Biochemist: Our target is the flagellar protein FlgN from Bacillota, possibly just one domain of it. FlgN is known as a chaperone for flagellar export.
Target sequence: MSAAALTELTRLLEEQVQLYRTLNELAGRKEEALRLADVEAVEQINKLEQALVVKGGRLEKQRYEAQADLAVAWGVPVAELTLRAIAERADWATVARCRAAGAELGKLLAELEERNARCASIIAGALELVKRTLGGVAAGKNLVDRRV
The binder is a nanobody, numbered sequentially along the chain shown.
Starting binder sequence: EVQLVESGGGLVQPGGSLRLSCAASGRTGGISMLAWFRQAPGQEREFVAGISVDYGSTLYADSVRGRFTNSRDNSKNTLYLQMNSLRAEDTAVYYCAAINLYLPLFGDDADFYSYWGQGTLVTVSS

Structure prediction before any mutation:
Amino acid sequence: MSAAALTELTRLLEEQVQLYRTLNELAGRKEEALRLADVEAVEQINKLEQALVVKGGRLEKQRYEAQADLAVAWGVPVAELTLRAIAERADWATVARCRAAGAELGKLLAELEERNARCASIIAGALELVKRTLGGVAAGKNLVDRRV
Amino acid sequence: EVQLVESGGGLVQPGGSLRLSCAASGRTGGISMLAWFRQAPGQEREFVAGISVDYGSTLYADSVRGRFTNSRDNSKNTLYLQMNSLRAEDTAVYYCAAINLYLPLFGDDADFYSYWGQGTLVTVSS
């Protein structure tokens, strides 16, 4: 069994943890900027997020490849490659490190989804106000058009 | 962002069968893993069955292996759990769960999943 494959997968998970920590920080700053209607700050944060999404895609591909390598090394289908299945056959410290990274990643994913939902709610509310204003203007324009 | 709605729960006699459904709606294109968990009264939530969206491969808890079949309708983002040879100990609220990250290492860990349904009650009683 290759300890190098589990170690590399764990390292990539820790990189994902750090990426999601940064995304969570940006989402929090974006939520605050949205509440303040600070358009320039929102635009700057969006650009930073876009760069991290690109990096995230590359990191995800690397992690998937490491998962596949680990599954081959352990002689199990990828779907059956759970930490429970690995714990009996791997170095305890590496399993513990991997579990800690996974737990943190799950927590960060949940937090990011909550923050993104709040940002989306603020944006939706602002868009609805704009639509009512434009709808009132469009209705007034339509009333004028029908009168002319 | 992702909403999960379970259905198909009910009362059934020991040895009977039920089929649970979990309909996913919203931004479902990113879902990578789907699973069933269950919680009996006074017990912790327990993994039942999971499936990878892209690969179709499945994982079962030992307590249900050979009796339950997890499957997915690729066209509808609907997860199914066919439960056969039901026993009294299968009595629980069954939850559908999803996450937008493919990581089978944690596929049986409830703390990993981001989206949850409200549950459907399955009662196995004579």
């Amino acid at each position: 069994m290759s300890a190098a494959a589990l170690t590399e997968l764990t390292r990539l998970l820790e990189e994902q943890v750090q990426l999601y920590r940064t995304l969570n920080e940006l989402a929090g700053r974006k939520e605050e900027a949205l509440r303040l209607a600070d358009v320039e700050a929102v635009e700057q944060i969006n650009k930073l997020e876009q760069a991290l999404v690109v990096k995230g895609g590359r990191l995800e591909k690397q992690r998937y490849e490491a998962q596949a390598d680990l599954a081959v090394a352990w002689g199990v289908p990828v779907a059956e490659l759970t930490l429970r299945a690995i714990a009996e056959r791997a170095d305890w410290a590496t399993v513990a490190r991997c579990r800690a990274a996974g737990a943190e990643l799950g927590k960060l994913l949940a937090e990011l989804e909550e923050r993104n939902a709040r940002c989306a709610s603020i944006i939706a509310g602002a868009l609805e106000l704009v639509k009512r204003t434009l709808g009132g203007v469009a209705a007034g324009k339509n009333l004028v058009d029908r009168r002319v | 962002e992702v909403q999960l709605v379970e259905s198909g729960g009910g009362l059934v006699q020991p040895g009977g069968s039920l089929r649970l459904s979990c309909a996913a709606s919203g931004r479902t294109g990113g879902i990578s893993m789907l699973a069933w968990f269950r919680q009996a009264p006074g017990q912790e939530r327990e993994f039942v069955a999971g499936i990878s969206v892209d690969y179709g491969s499945t994982l079962y808890a030992d307590s249900v292996r050979g009796r339950f079949t997890n499957s997915r309708d690729n066209s509808k983002n609907t997860l199914y759990l066919q439960m056969n040879s039901l026993r009294a100990e299968d009595t629980a609220v069954y939850y559908c769960a999803a996450i937008n990250l493919y990581l089978p290492l944690f596929g049986d860990d409830a703390d990993f999943y981001s989206y949850w349904g409200q549950g459907t009650l399955v009662t196995v009683s004579s």
Where does it sit?

Structural biologist: Mostly against the target's helices, with CDR3 doing most of the work. In the starting model, the binder's Phe106 packs on the target's Leu13, Leu83, Cys98, Arg99 and Gly102, and its Leu101 lies on the target's Leu105 and Leu109. Binder Leu105 pairs backbone to backbone with the target's Leu83, and binder Asp108 forms a salt bridge with the target's Arg84. From CDR2, binder Tyr55 reaches the target's Tyr64. All of this, structures and outcomes alike, is computed by a structural model; the effects are likely, but nobody has verified them by measurement.

Biochemist: The first round is N100H, in CDR3. Asn100 has no steady contact with the target. What does histidine do there?

Structural biologist: It is predicted to be beneficial, so N100H is carried forward. His100 now packs on the target's Ala110, and the neighbouring binder residue Leu101 also gains contact with the target's Gly102. A likely reason is that histidine's ring offers more surface to a nonpolar neighbour than asparagine's small polar amide.

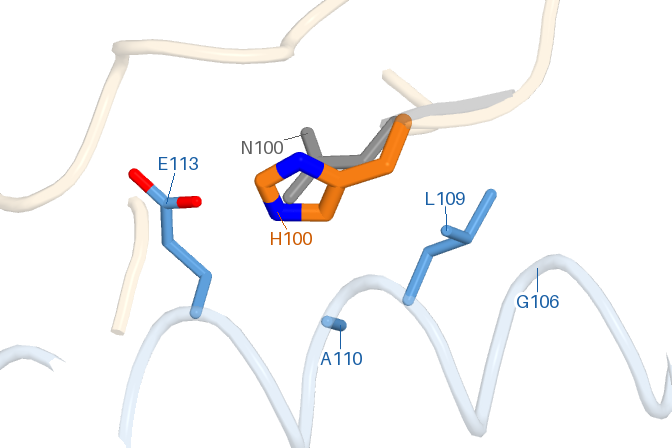
Close-up of N100H, with the old side chain in gray, the new one in orange and the target's Gly106, Leu109, Ala110 and Glu113 in blue. Only one of the repeated predictions is pictured each time, with dashes for its possible hydrogen bonds; the description keeps to bonds found in a majority of the models.

Biochemist: Next come two CDR3 replacements together, L105I + F112Y. Leu105 pairs through its backbone with the target's Leu81 and Leu83 and packs on Thr82 and Ile86. Phe112 packs on the target's Gly102. How does the pair fare?

Structural biologist: It is predicted to bind worse than the current lead, which stays in place. Ile105 keeps the backbone pairing with the target's Leu83 but loses that with Leu81, and its packing moves to Thr82 and Leu83. Tyr112 has no steady contact with the target at all. The lost aromatic contact may contribute, but this round alone can't say which replacement is responsible.

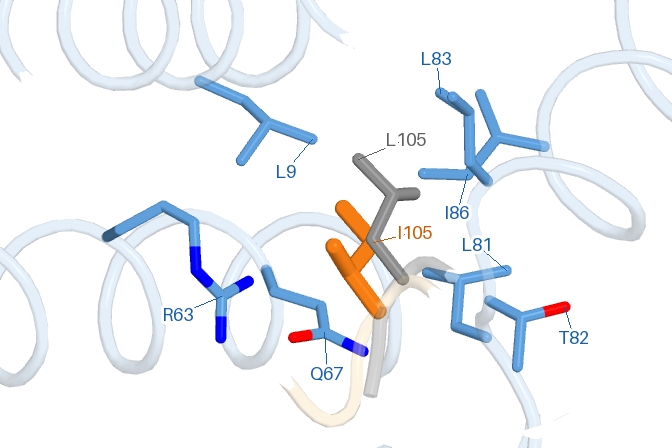
Close-up of L105I, with the target's Leu9, Arg63, Gln67, Leu81, Thr82, Leu83 and Ile86 drawn.

Biochemist: Then take F112Y by itself. It adds one hydroxyl to the ring that packs on the target's Gly102.

Structural biologist: Predicted affinity is lower, and the lead is unchanged. The whole binder settles differently: Tyr112 packs on the target's Gly106 instead, while binder Arg27 and His100 lose their contacts with the target's Ala117 and Ala110. There are gains too, including a salt bridge from binder Arg65 to the target's Glu80, yet they don't rescue the prediction. The added polar group may sit poorly in this version of the interface, though that is only an inference.

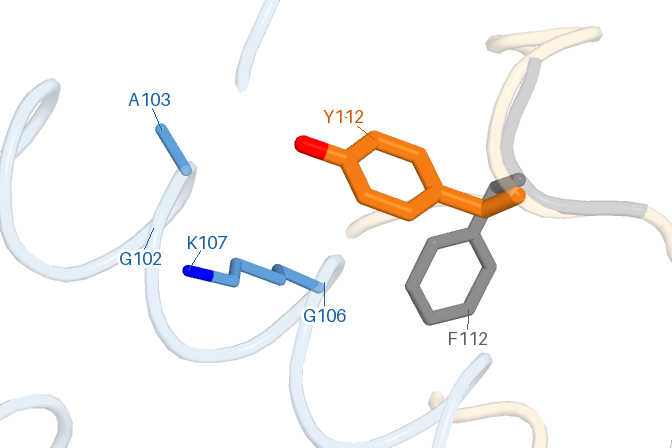
Close-up of F112Y, with the target's Gly102, Ala103, Gly106 and Lys107 drawn.

Biochemist: The following round is R27N + L101F. Arg27, in CDR1, packs on the target's Ala117. Leu101, in CDR3, packs on Gly102, Leu105, Gly106 and Leu109. Does the double replacement help?

Structural biologist: No, it comes out behind in the prediction and is not kept. Asn27 makes only a fleeting approach to the target's Glu113, and Phe101 keeps just one of the four leucine contacts, the one with Leu109. The pose moves as well, and binder Tyr55 loses the target's Tyr64. Phenylalanine's bulk may not suit the space leucine filled, but the two replacements can't be separated here.

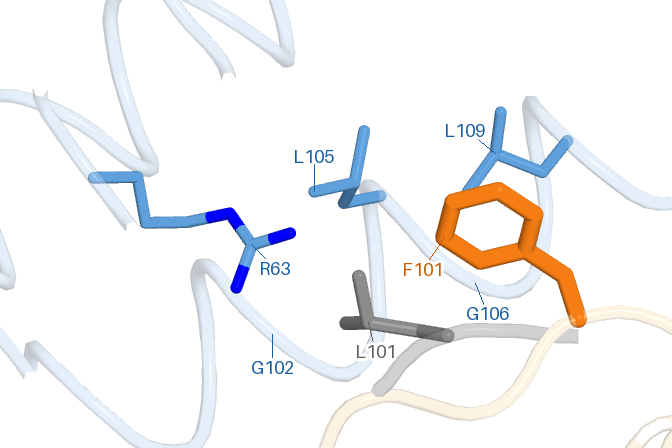
Close-up of L101F, with the target's Arg63, Gly102, Leu105, Gly106 and Leu109 drawn.

Biochemist: Now F106I + D109T, both in CDR3. Phe106 packs on the target's Leu83, Cys98 and Arg99, and Asp109 forms a salt bridge with that same Arg99.

Structural biologist: The pair is predicted to be deleterious, so the lead stands. Ile106 touches only the target's Gly102, and Thr109 keeps a hydrogen bond to Arg99 but not the salt bridge. Both changes plausibly cost something: isoleucine has no aromatic ring, and threonine carries no charge to match the arginine. How much each contributes is unknown.

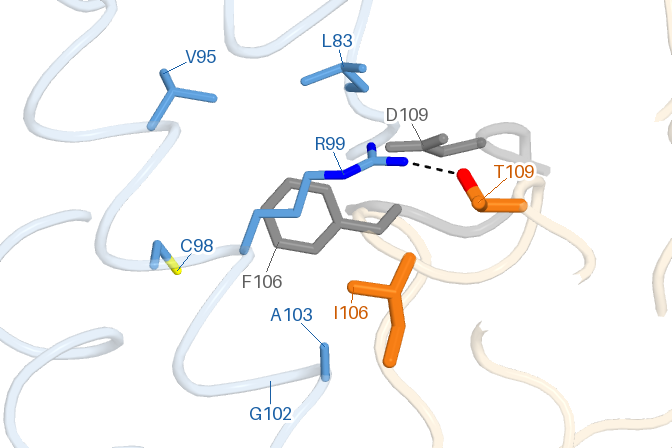
Close-up of F106I and D109T, with the target's Leu83, Val95, Cys98, Arg99, Gly102 and Ala103 drawn.

Biochemist: Y102F + F112Y is next. Tyr102, in CDR3, packs on the target's Tyr64, and its backbone hydrogen-bonds to Arg63. Phe112 is again the residue on Gly102.

Structural biologist: This combination is predicted to bind worse, and it is dropped. Phe102 holds no steady contact with the target, and Tyr112 moves over to Gly106. The shift in pose matches the one seen with F112Y alone, which was also unfavorable, so F112Y could account for the result. The effect of Y102F stays open.

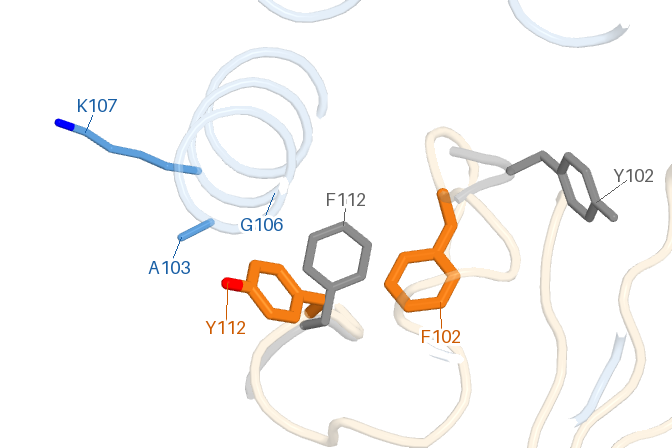
Close-up of F112Y and Y102F, with the target's Ala103, Gly106 and Lys107 drawn.

Biochemist: Next, P104L + L105I, neighbours in CDR3. Pro104 packs on the target's Val78 and Ala79; Leu105 is the residue that pairs with the target's backbone at Leu81 and Leu83.

Structural biologist: Predicted affinity is higher, and both replacements join the lead. Leu104 lies only loosely near the target's Arg63, so its own contacts shrink. Ile105 packs on the target's Leu9, Thr82 and Leu83 and keeps the backbone pairing with Leu83. The pose shifts, bringing a hydrogen bond from binder Tyr55 to the target's Glu60 and a salt bridge from binder Arg65 to Glu80. Those same two gains came with the unfavorable F112Y, so they can't be the whole explanation, and the credit can't be divided between the two replacements.

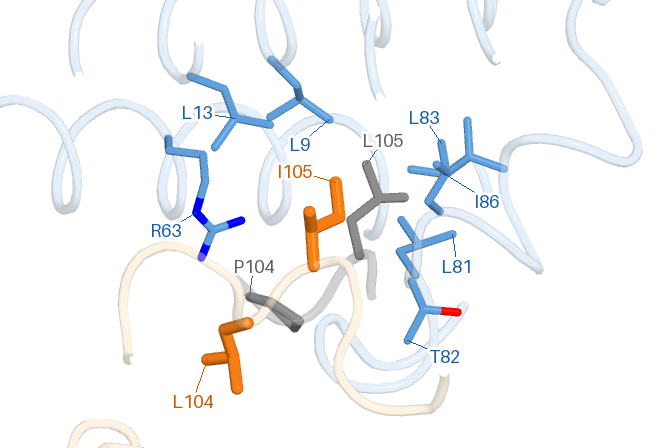
Close-up of L105I and P104L, with the target's Leu9, Leu13, Arg63, Leu81, Thr82, Leu83 and Ile86 drawn.

Biochemist: In this new lead, Leu101 packs on the target's Glu60. What happens with L101K, which puts a positive charge near that acid?

Structural biologist: It is predicted to be neutral, and the lead keeps its leucine. Lys101 finds no steady contact with the target, so the opposite charges never meet in the model. Binder Tyr55 also loses its hydrogen bond to Glu60. In this pose, position 101 seems to carry little of the predicted binding.

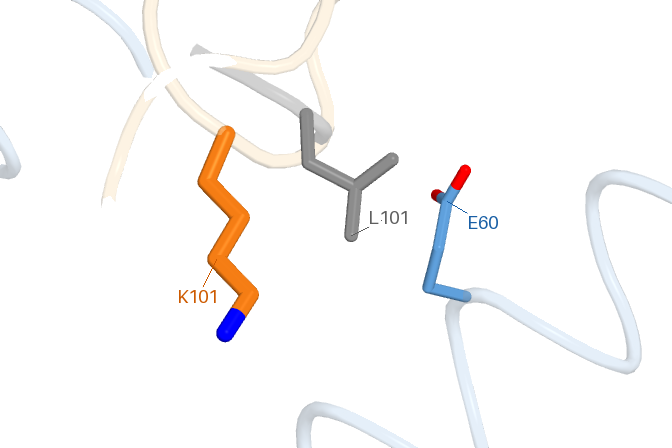
Close-up of L101K, with the target's Glu60 drawn.

Biochemist: F112Y returns, now on the changed lead. Here Phe112 packs on the target's Arg99, Gly102 and Ala103.

Structural biologist: This time there is about no change in predicted affinity, and phenylalanine is retained. Tyr112 still packs on the target's Gly102 and Ala103, and it adds a hydrogen bond to the backbone of Arg99. That new bond may offset the cost of burying a hydroxyl. The same replacement was unfavorable before, so its effect depends on how the binder sits.

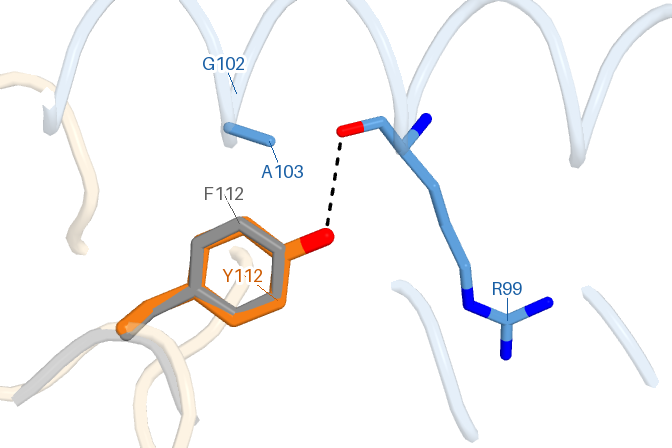
Close-up of F112Y on the newer lead, with the target's Arg99, Gly102 and Ala103 drawn.

Biochemist: The next round pairs S57T, in CDR2, with L103I, in CDR3. Ser57 just grazes the target's Ala79. Leu103 packs on Gly102, Leu105 and Leu109.

Structural biologist: It is predicted to bind far worse, and neither replacement is kept. Thr57 does gain packing on the target's Ala79, but Ile103 holds only Leu105. The pose shifts, and the binder's Tyr55 and Arg65 lose their polar contacts with the target's Glu60 and Glu80. Isoleucine's branched shape may fit less well among these leucines, though with two replacements the blame remains shared.

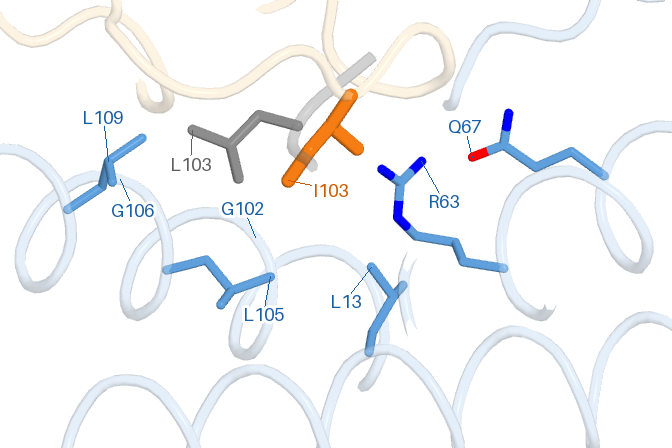
Close-up of L103I, with the target's Leu13, Arg63, Gln67, Gly102, Leu105, Gly106 and Leu109 drawn.

Biochemist: S32G moves to CDR1, where Ser32 has no steady contact with the target. Does removing its small side chain matter?

Structural biologist: It comes out ahead in the prediction, and S32G enters the lead. The contacts don't explain why: Gly32 doesn't touch the target either, and the one difference elsewhere is a loss, binder Ile105 no longer packing on the target's Leu83. An effect within the binder itself is possible, but nothing here shows it.

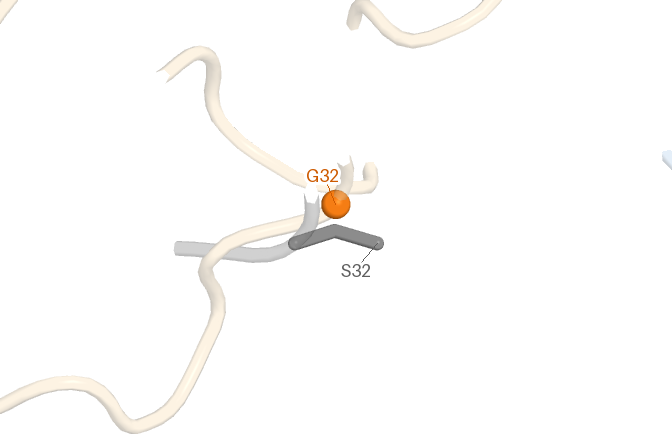
Close-up of S32G, where no target residue is close enough to be drawn.

Biochemist: Now Y102D. In the current lead Tyr102 packs on the target's Gln16, Tyr20, Gly56 and Glu60, and its side chain hydrogen-bonds to the backbone of Gly56 and Gly57.

Structural biologist: Predicted affinity is much lower, so tyrosine stays. Asp102 loses all of those contacts and keeps only a hydrogen bond from its own backbone to the target's Arg63. The pose shifts too, and the salt bridge between binder Arg65 and the target's Glu80 disappears. The likely reason is that a small charged side chain can't replace the broad ring.

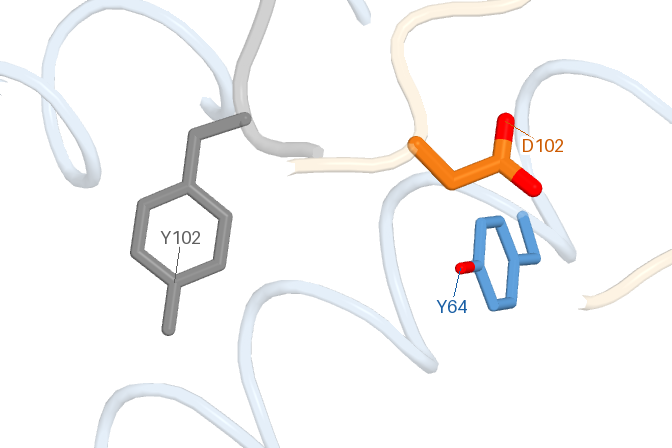
Close-up of Y102D, with the target's Tyr64 drawn.

Biochemist: L103F is a single replacement at the leucine that packs on the target's Gly102, Leu105 and Leu109. It stays hydrophobic but gets larger.

Structural biologist: It is predicted to be strongly deleterious, and the lead is unchanged. Oddly, Phe103 keeps all three contacts and adds Gly106, so its own packing doesn't explain the drop. Nearby, binder Tyr102 gives up the target's Gly56 and turns to Tyr20, Leu105 and Leu109, while binder Glu1 loses its backbone hydrogen bond to Glu113. Phenylalanine's size may be disturbing its surroundings.

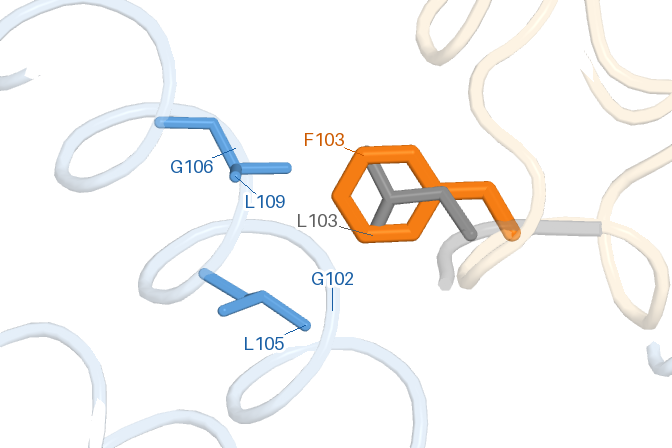
Close-up of L103F, with the target's Gly102, Leu105, Gly106 and Leu109 drawn.

Biochemist: Back to CDR2 with Y55S. Tyr55 packs on the target's Tyr64. How much does losing the ring cost?

Structural biologist: Almost nothing: the change is predicted to be neutral, and tyrosine remains in the lead. Ser55 makes no steady contact with the target, as its small side chain would suggest. The contact with Tyr64 therefore seems to add little to predicted binding.

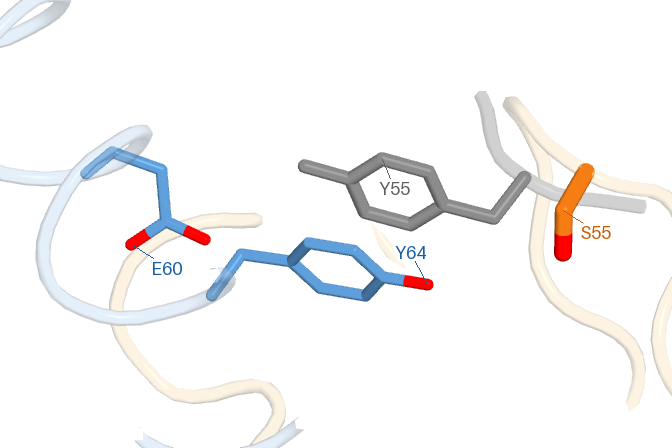
Close-up of Y55S, with the target's Glu60 and Tyr64 drawn.

Biochemist: And Y102F alone? It keeps the ring but removes the hydroxyl that bonds to the backbone of the target's Gly56 and Gly57.

Structural biologist: Predicted affinity is about the same, and the lead keeps tyrosine. Phe102 still packs on the target's Gln16, Tyr20 and Glu60, although both hydrogen bonds and the Gly56 packing are gone. Set beside the large loss with Y102D, this suggests that the aromatic surface matters more than the hydroxyl.

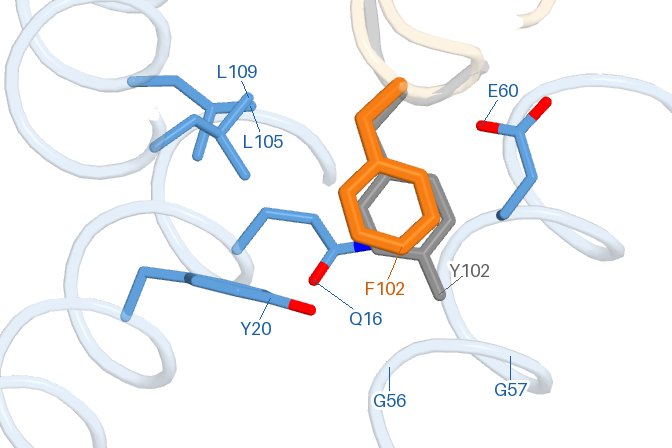
Close-up of Y102F, with the target's Gln16, Tyr20, Gly56, Gly57, Glu60, Leu105 and Leu109 drawn.

Biochemist: So which design finishes as the overall best?

Structural biologist: The one carrying S32G + N100H + P104L + L105I. It is predicted to bind far better than the starting design.
Final binder sequence: EVQLVESGGGLVQPGGSLRLSCAASGRTGGIGMLAWFRQAPGQEREFVAGISVDYGSTLYADSVRGRFTNSRDNSKNTLYLQMNSLRAEDTAVYYCAAIHLYLLIFGDDADFYSYWGQGTLVTVSS

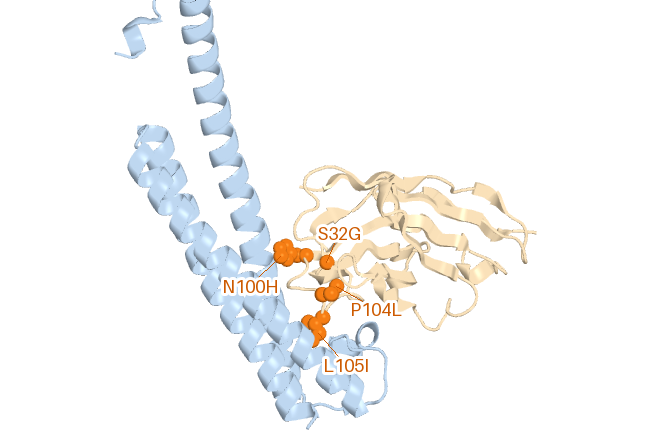
The whole final complex, with the target in pale blue, the binder in pale orange and the side chains that differ from the start as orange spheres.

Biochemist: What does this target want from a binder?

Structural biologist: The predictions favor a CDR3 that lays hydrophobic and aromatic side chains along the target's helices. Position 103 looks most demanding: leucine is favored among the target's Gly102, Leu105 and Leu109, phenylalanine is strongly disfavored, and isoleucine is doubtful because it was tried only alongside S57T. Position 102 wants an aromatic ring near the target's Gln16, Tyr20 and Glu60; tyrosine and phenylalanine are about equal there, and aspartate is to be avoided.

Biochemist: And the other positions?

Structural biologist: Keeping Phe106 against the target's Leu83, Cys98, Arg99 and Gly102, and an acid at 109 facing Arg99, is the safer choice, though those two were only replaced together. Asp108, bridging to the target's Arg84, was never varied, so its value is untested. At 105, isoleucine works beside Leu104, with the backbone pairing to the target's Leu83 intact. At 112, phenylalanine is the steadier choice, since tyrosine ranges from unfavorable to neutral with the pose. Histidine at 100 is favored over asparagine, while positions 55 and 101 tolerate a loss of contact in the later pose and offer room for change. Finally, glycine at 32 is a reminder that a replacement can help in the prediction without touching the target, and Phe103 that more contacts don't guarantee better predicted binding.